# Designing a minibinder against a tetracenomycin methyltransferase

The target was 8-demethyl-8-(2,3-dimethoxy-alpha-L-rhamnosyl)-tetracenomycin-C 4'-O-methyltransferase.

Target sequence: MKSRDSKSQSKNDLNQFSGAAALFESEAIDLIERIEAFPKYASRQSIAKFLTKYEIFKKILGVNGSIVECGALHGAGTLTWAKLSAIFEPANHTRKVFSFDTFEGFPSVHENDSAKGTFNQMHVGGLTGSSEESVRRAIEVFDMNRPISHIAKVELVKGDIMQTADAFVEANPHLVVALLYLDFDLYEPTKKALEVFLPKMPKGSIIVFDELNAQIFPGETRAVDEVVGLRNLKIERFPFDSYVSYAQL

Starting binder: GKEKRFLKQLAEFQPEEHREKIKNLTIEELEEIMKRLALYRSSRFKEIMKGVEKAETEEDFRALGFSLANLVYKTRKLPAFLYAVEEA

In silico complex, binder last:
């Protein structure tokens, strides 16, 4: 139920976004102190996203297995999972965070990623993208004071998941997946992640959907429906987050 | 040019009622909208716009259009983006 006119809320959001940026830019407080004061500067929407991940992570504390994140981007999600594990279960060296991303270029878009369903020939590569090195440095910094840091907590799996997922599972016959985070937002890589990792997910484990039920991005919904069937999942969300949903298996 | 091809693809990943306005934006108008969203300085936005300069195929422009639409959506700014588009 809306609490006010959506056009008025969107205008107020625009003003707030620019005002928050201006506040951060004009702040006299040292940059490191500003980072530690993140709730002062971070948007309500960003905090809601973190709260969702926190609540979901609590649900897997009693579930054996690692975290597989599909779509690492700048590493914010990857480090969030790793930090939550270090905070809530510092001795649990068996819960790893595996993050799959090309770290390069822009994705190929399938016909099922378009609301019109138009078919386009898949295109590979050619465009520059985010640096993997920045995420690796963040992991190194995190590991400096992490409990049991001589055992790796985070592993980045670079490359196209259409090729890396099978090789990864074959190389890791011990893999159990307690949490699968689907953040590719695209039909084919989402479908691949489900086909490869779902068989490794025990009862009580959680699939997390970053873009399910998104009118303009039907690819994730189509992949989930095709591989699992939406009616076969208890798909839930938190009242404070309109975007992320999850299903506990 | 490349800018129009990018904007046409961006529009394909937007609600139908906003597509015409989006594909008729100028890049300068898009940049002003992204400034209002506090996304103009985003590393991802910068990567996308550099990608538009280098793009050659329709598949390139489709990937870039998807990527911008996804950036706006994943940062939870789609309603504000569409509002700003309609003001432009």
């Amino acid at each position: 139920m809306k609490s006010r006119d959506s056009k008025s809320q969107s205008k107020n959001d625009l003003n707030q976004f620019s005002g928050a940026a201006a506040l951060f830019e004009s702040e006299a407080i040292d940059l490191i102190e500003r980072i530690e004061a993140f709730p002062k500067y971070a948007s309500r929407q960003s905090i809601a996203k973190f709260l969702t991940k926190y609540e979901i992570f609590k649900k897997i504390l009693g579930v054996n297995g690692s975290i597989v994140e599909c779509g690492a981007l700048h590493g914010a999600g990857t480090l969030t999972w790793a930090k939550l594990s270090a905070i809530f279960e510092p001795a649990n060296h068996t819960r790893k965070v595996f993050s799959f991303d090309t770290f390069e270029g822009f994705p190929s878009v399938h016909e099922n990623d378009s609301a019109k369903g138009t078919f386009n020939q898949m295109h590979v590569g050619g465009l520059t993208g985010s640096s993997e090195e920045s995420v690796r440095r963040a992991i190194e910094v995190f590991d400096m004071n992490r409990p049991i840091s001589h055992i790796a907590k985070v592993e980045l799996v670079k490359g196209d998941i259409m090729q890396t997922a099978d090789a990864f599972v074959e190389a890791n016959p011990h893999l159990v997946v307690a949490l699968l985070y689907l953040d590719f937002d695209l039909y084919e890589p989402t479908k691949k992640a489900l086909e490869v990792f779902l068989p490794k997910m025990p009862k009580g484990s959680i699939i997390v959907f970053d873009e399910l039920n998104a009118q303009i991005f039907p690819g994730e919904t189509r992949a989930v429906d095709e591989v699992v069937g939406l009616r076969n999942l208890k798909i839930e969300r938190f009242p404070f987050d309109s975007y992320v949903s999850y299903a506990q298996l | 040019g490349k800018e129009k091809r990018f904007l046409k693809q961006l529009a394909e990943f937007q609600p139908e009622e906003h597509r015409e306005k989006i594909k008729n934006l100028t890049i300068e108008e898009l940049e002003e909208i992204m400034k209002r969203l506090a996304l103009y300085r985003s590393s991802r936005f910068k990567e996308i716009m550099k990608g538009v300069e280098k793009a050659e195929t329709e598949e390139d422009f489709r990937a870039l259009g998807f990527s911008l639409a996804n950036l706006v959506y994943k940062t939870r700014k789609l309603p504000a983006f569409l509002y700003a588009v309609e003001e432009a």

Every structure and every shift in binding described here came from computation, with nothing measured.

## The acidic patch and its surroundings

We began with A63P+N70E+K77Q+L78I. Binder Asn70 hydrogen-bonded to target Asp185 and touched Phe217, binder Lys77 rested on target Phe17, and the other two positions made only glancing contact. Predicted affinity decreased against the reference, meaning the best design so far, here the starting binder. The new Glu70 put a negative charge beside target Asp185, so repulsion was a likely cause, though four changes came together.

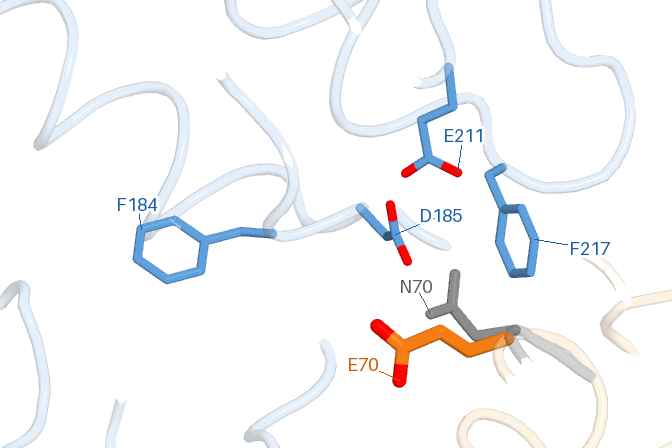
N70E near target Asp185 and Phe217, with the old side chain gray, the new one orange and target residues blue. Throughout, dashed lines are the polar contacts of just the one model drawn; the text counts only contacts that most of the models share.

Next came R36Q+E47M, where binder Arg36 had lain against target Leu14 and binder Glu47 had grazed target Phe106 and Gly129. The predicted effect was about neutral. The new Gln36 made a backbone hydrogen bond to target Ser18, and the methionine settled against target Phe106 and Leu127. Binder Arg44 left Phe106, so gains and losses may have cancelled.

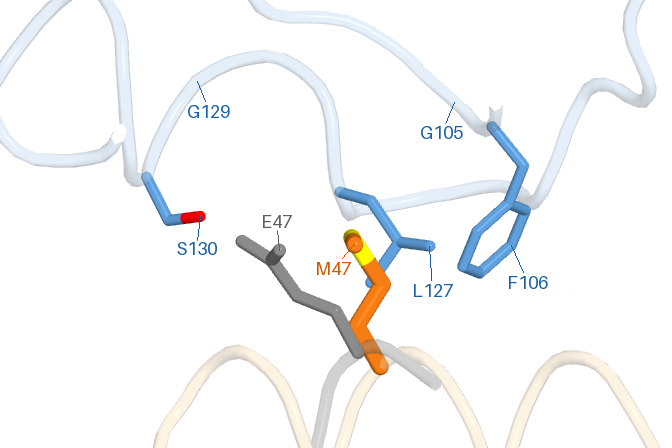
E47M beside target Phe106, Leu127 and Gly129.

R36Y+R41D revisited the arginine on target Leu14 and replaced another that formed a salt bridge with target Glu25. This mutant was predicted to bind worse. The tyrosine still reached Leu14, but the aspartate found no lasting partner, suggesting that the charge reversal near Glu25 was the cost.

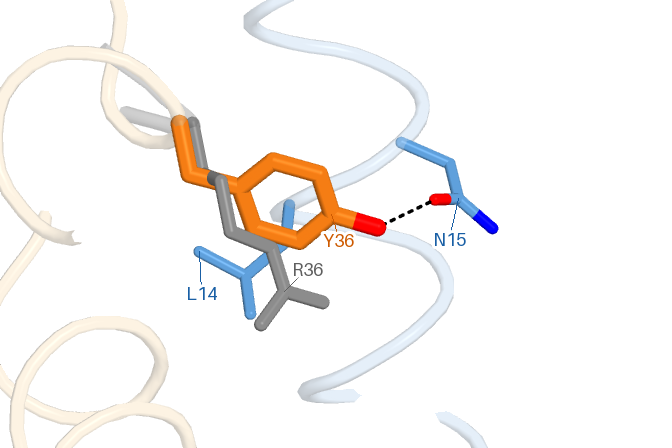
R36Y beside target Leu14 and Asn15.

E47D+Y73W shortened the lightly engaged binder Glu47 and enlarged binder Tyr73, which sat among target Glu211, Ala214, Ile216, Phe217 and Tyr243. Predicted affinity hardly moved. Tryptophan kept the same neighbors, and the aspartate hydrogen-bonded to target Thr128. Apparently either aromatic ring could fill this site.

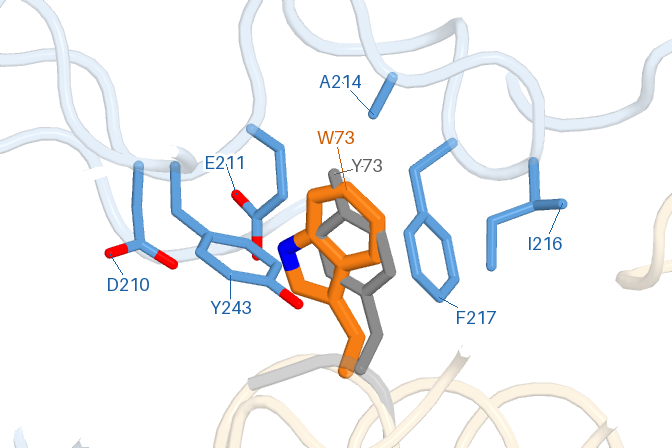
Y73W among target Glu211, Ile216, Phe217 and Tyr243.

## The loop around target Phe106

In E47Q+R62S, binder Glu47 lost its charge, as did binder Arg62, which had leaned on target Val109. The mutant was about level with the reference by the score. Glutamine now met target Phe106 while serine only skimmed Val109, perhaps an even trade.

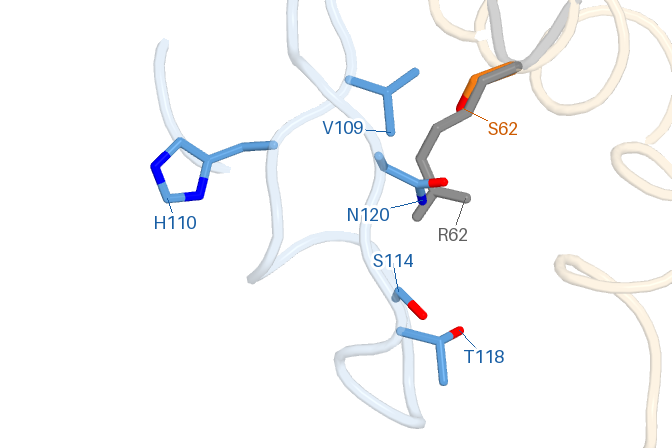
R62S near target Val109 and His110.

Then came F13L+S67R+L78K+A80Y. In that order, the old residues touched target Val109, Phe106, Ile216 (faintly) and Leu14. The predicted effect was negative. The tyrosine spread across target Asp13, Leu14 and Phe17, and the arginine stayed on Phe106, but the leucine no longer reached Val109. Binder Pro15, Arg44 and Ile48 also lost packing, and these scattered losses may have outweighed the gain.

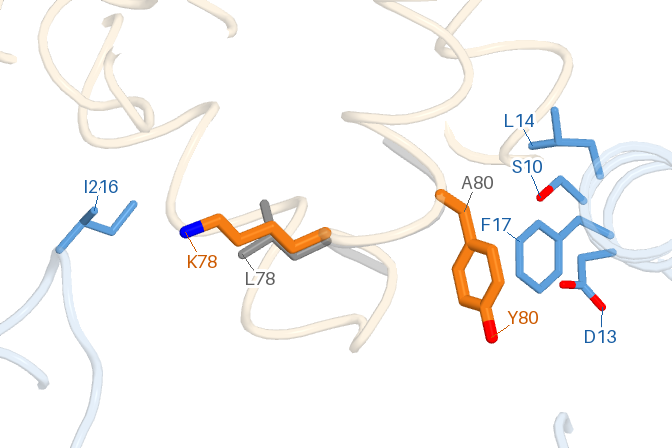
A80Y and L78K with target Asp13, Leu14, Phe17 and Ile216.

K50E+D60E changed two binder residues that had no stable contact with the target. Predicted affinity increased, and this mutant became the reference. Binder Glu60 reached target Met122 and Val124, while binder Glu50 only brushed target Leu127. Binder Arg44 also gained a hydrogen bond to the backbone of target Gly105. The extra methylene at position 60 plausibly supplied useful reach, although neither change was tried alone.

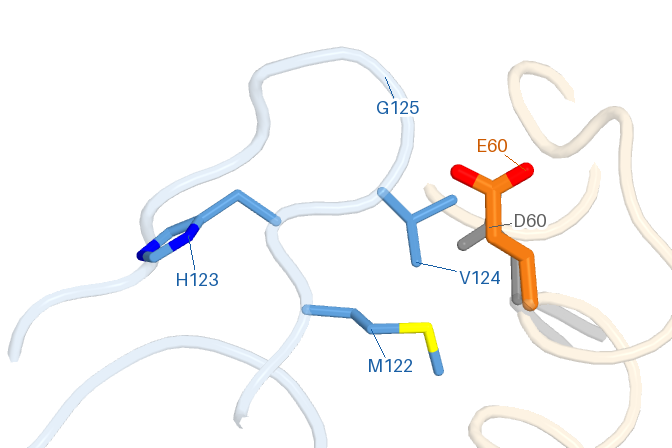
D60E beside target Met122 and Val124.

## Target Asp185 and the rim

N70R+P79D replaced the asparagine bonded to target Asp185 and a proline that just reached target Ser10. The pair was predicted to bind better, and both changes were carried forward. Binder Arg70 formed a salt bridge with Asp185 and a hydrogen bond to the backbone of target Asp183. Recall the glutamate at this position: together, the two mutants suggested that the acidic patch preferred a positive partner.

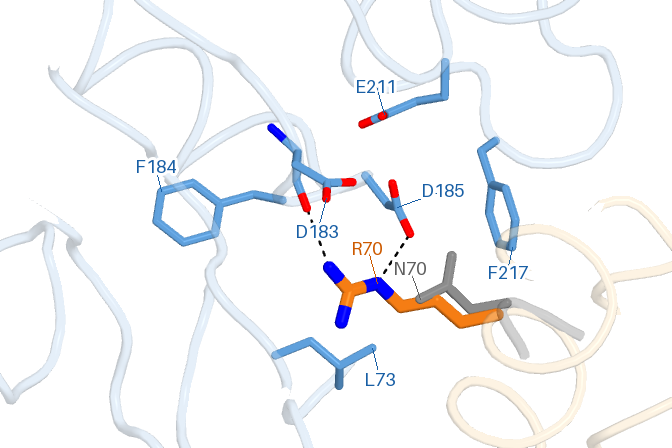
N70R near target Asp183 and Asp185.

What about E12K+Q14A+E31A+L82F? Binder Gln14 grazed target Ile216, and the others had no persistent target contact. This mutant was superior by the score and became the reference, with all four changes kept. The new side chains were no more engaged than the old ones. Binder Phe13 gained target Ser114 while contacts elsewhere slipped, so the interface offered no clear explanation.

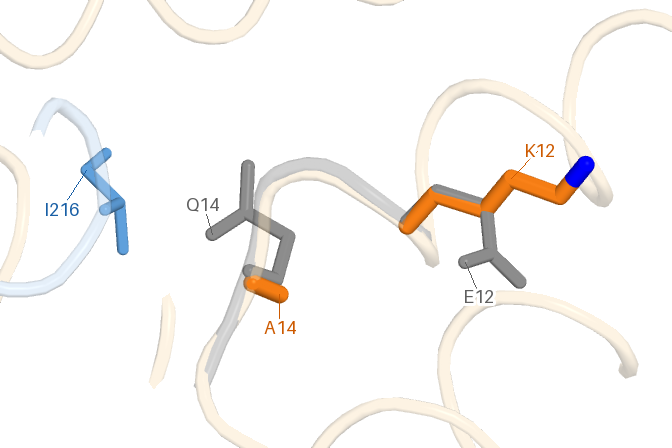
Q14A and E12K, shown with target Ile216.

## The target's early helices and nearby loops

R76L+A84R changed an alanine on target Leu14 and an arginine that lay against target Gln45, Lys49 and Tyr243 while pairing with Asp241. Predicted affinity decreased sharply. Both new residues kept the packing, but leucine could not form a salt bridge, and binder Arg70 lost its bridge to target Asp183. Position 76 may have needed an acidic partner, though not necessarily Asp241, since the neutral E47D+Y73W mutant had swapped that for target Asp210.

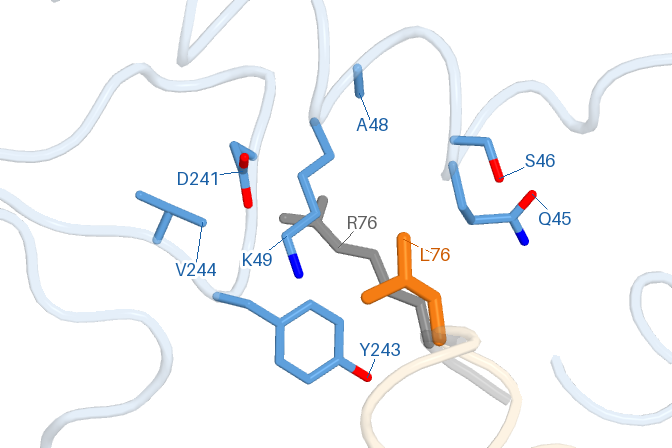
R76L among target Gln45, Lys49, Asp241 and Tyr243.

Now consider L37F+R44K. Binder Leu37 touched target Leu14 and Phe17, while binder Arg44 rested on target Phe106 and bonded to the Gly105 backbone. The predicted effect was strongly negative. Phenylalanine kept the leucine's partners, but lysine lost the hydrogen bond and scarcely reached the loop. Charge alone perhaps could not replace arginine's longer reach and guanidinium group, although the bulkier ring may also have contributed.

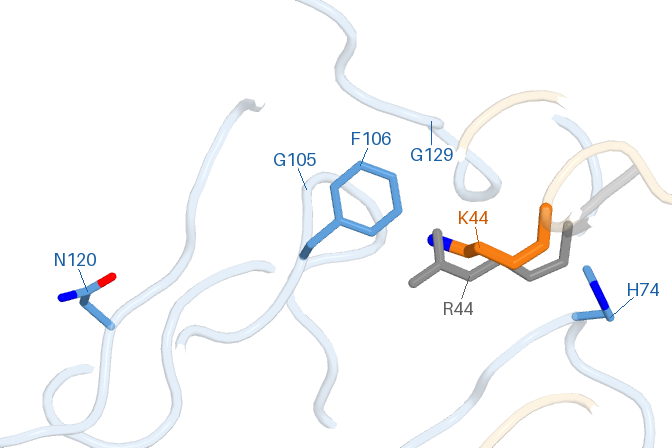
R44K near target His74, Gly105 and Phe106.

E47Y+E50Q+A63L+K77Y followed. Binder Glu47 sat on target Gly129, binder Lys77 sat on target Phe17, and the other two made marginal contact. The mutant was predicted to bind far worse. Yet binder Tyr47 met target Leu127, binder Leu63 met target Val109 and Phe119, and binder Tyr77 hydrogen-bonded to the target's Arg44 and Gln45. The added bulk may have displaced established contacts, because binder Phe13 left target Val109 and Ser114, and the binder's own Arg44 left target Phe106.

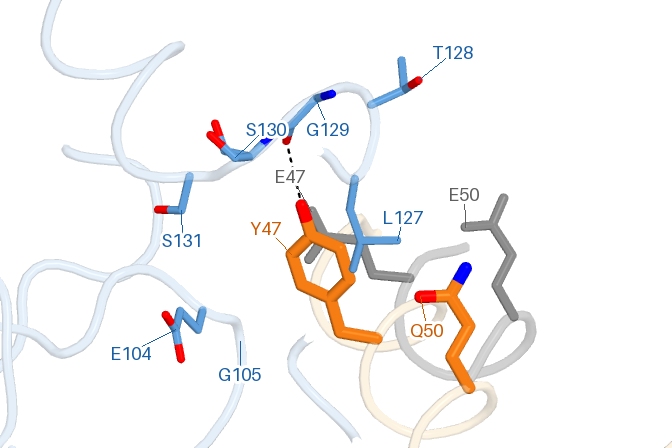
E47Y and E50Q near target Leu127, Thr128 and Gly129.

Y73R+R76Y+A80L+A84L replaced the tyrosine beside target Phe217, the arginine paired with target Asp241, and the alanines on target Leu14. It was inferior by the score. Binder Arg73 formed salt bridges with target Asp210 and Glu211, while binder Tyr76 held Asp241 by a hydrogen bond instead of an ion pair. Binder Leu37 lost target Leu14 and Phe17, possibly crowded out by the new leucines along that helix.

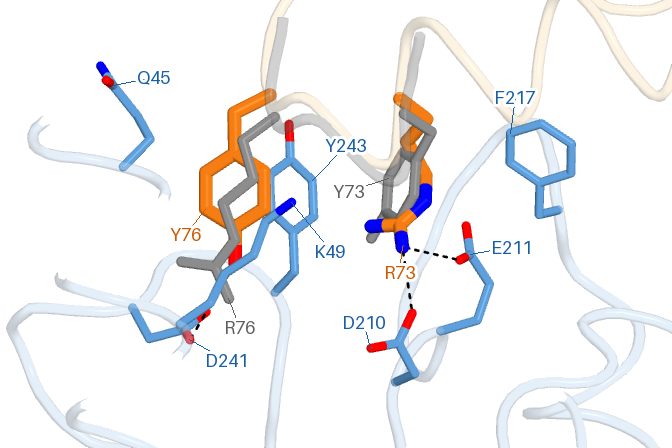
Y73R and R76Y with target Asp210, Glu211, Asp241 and Tyr243.

Before A38S+Y83R, binder Ala38 touched target Phe17, and binder Tyr83 stretched along target Lys7, Ser10, Lys11 and Leu14. With the changes, predicted affinity decreased. Serine added a hydrogen bond to the Phe17 backbone, but arginine traded the ring's packing for a salt bridge with target Asp13. That ion pair was probably poor compensation for so broad a contact.

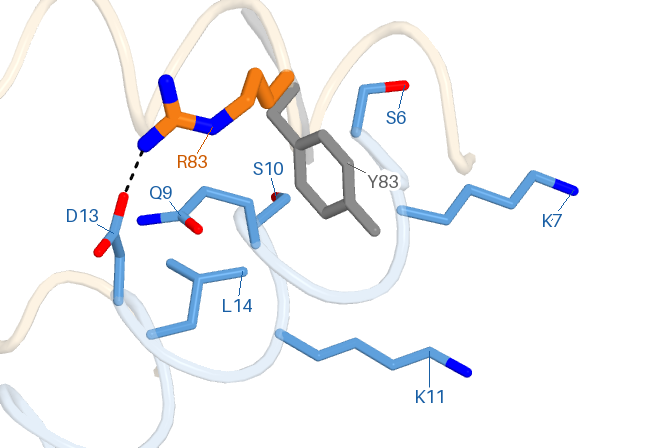
Y83R along target Lys7, Ser10, Lys11, Asp13 and Leu14.

## From target Asp210 to Val124

K54E+K74R+A80L+Y83R revisited binder Ala80 and Tyr83 on the helix bearing target Leu14. Binder Lys54 had skimmed the loop around target Gly125, and binder Lys74 had paired with target Asp183, Asp185, Asp210 and Glu211. Here the predicted effect was negative. Despite new hydrogen bonds, binder Arg74 kept only the Asp183 salt bridge, and binder Arg83 had no stable partner. Lysine's compact tip may have suited the acidic cluster better, but losing the tyrosine could also explain the result.

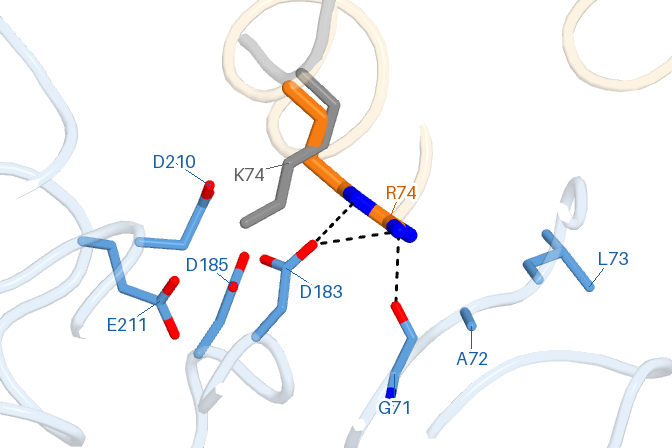
K74R among target Asp183, Asp185, Asp210 and Glu211.

E59R+L64I altered a glutamate that hydrogen-bonded to target Ser108 and touched Met122, and a leucine on target Phe106 and Val124. This pair was predicted to bind worse. Both new residues retained their packing partners, leaving the lost Ser108 bond as a plausible cause, though isoleucine's branching might also have mattered.

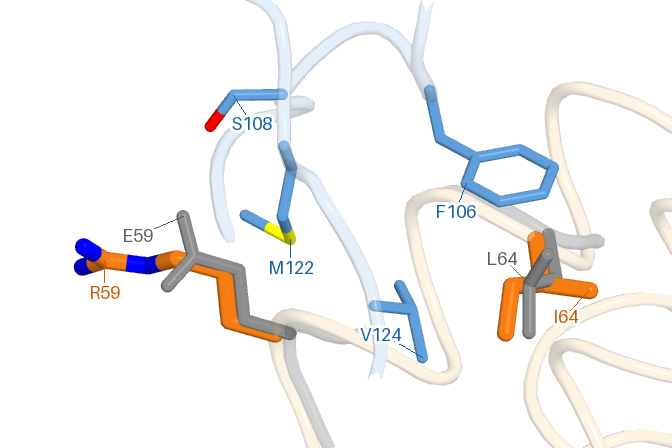
L64I and E59R with target Phe106, Ser108, Met122 and Val124.

In A14V+K54H+E60I+K77E, the first two positions had only brushed the target, whereas binder Glu60 lay on target Val124 and binder Lys77 on target Phe17. Predicted affinity decreased greatly. The mutant could not be placed reliably on the target, so there were no trustworthy contacts to explain the loss.

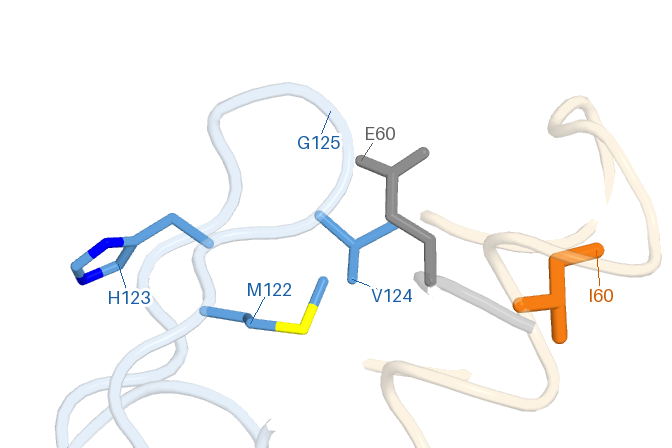
E60I near target Met122 and Val124, with the mutant overlaid on the reference's pose.

## The whole interface

The best design overall combined K50E+D60E, N70R+P79D and E12K+Q14A+E31A+L82F. It was predicted to bind far better than the starting binder, with a confidently modelled interface.

Final binder: GKEKRFLKQLAKFAPEEHREKIKNLTIEELAEIMKRLALYRSSRFKEIMEGVEKAETEEEFRALGFSLARLVYKTRKLDAFFYAVEEA

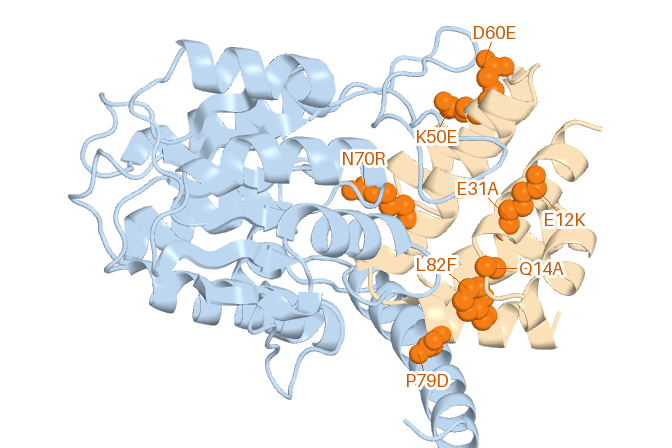
The final complex, with the target pale blue, the binder pale orange and side chains that differ from the start as orange spheres.

So what did this target want? The predictions favored positive side chains facing its acids: binder Arg70 and Lys74 at the cluster around target Asp183 and Asp185, binder Arg76 near target Asp241, and binder Arg41 at target Glu25. They favored an aromatic ring at binder position 73, either tyrosine or tryptophan, and tyrosine at 83, which joined binder Leu37 on target Leu14.

Along the loop from target Gly105 to Val124, the preferred design packed with binder Phe13, Leu64 and the never-varied Phe66, made hydrogen bonds through binder Arg44 and Glu59, and gained reach from binder Glu60. Binder position 47 tolerated methionine, aspartate and glutamine.

The predictions disfavored binders with acids at 41 or 70, uncharged residues at 76, arginine at 83, bulky replacements for Ala80, or swaps between lysine and arginine at 44 and 74. Because every mutant combined changes, each of these preferences remained an inference.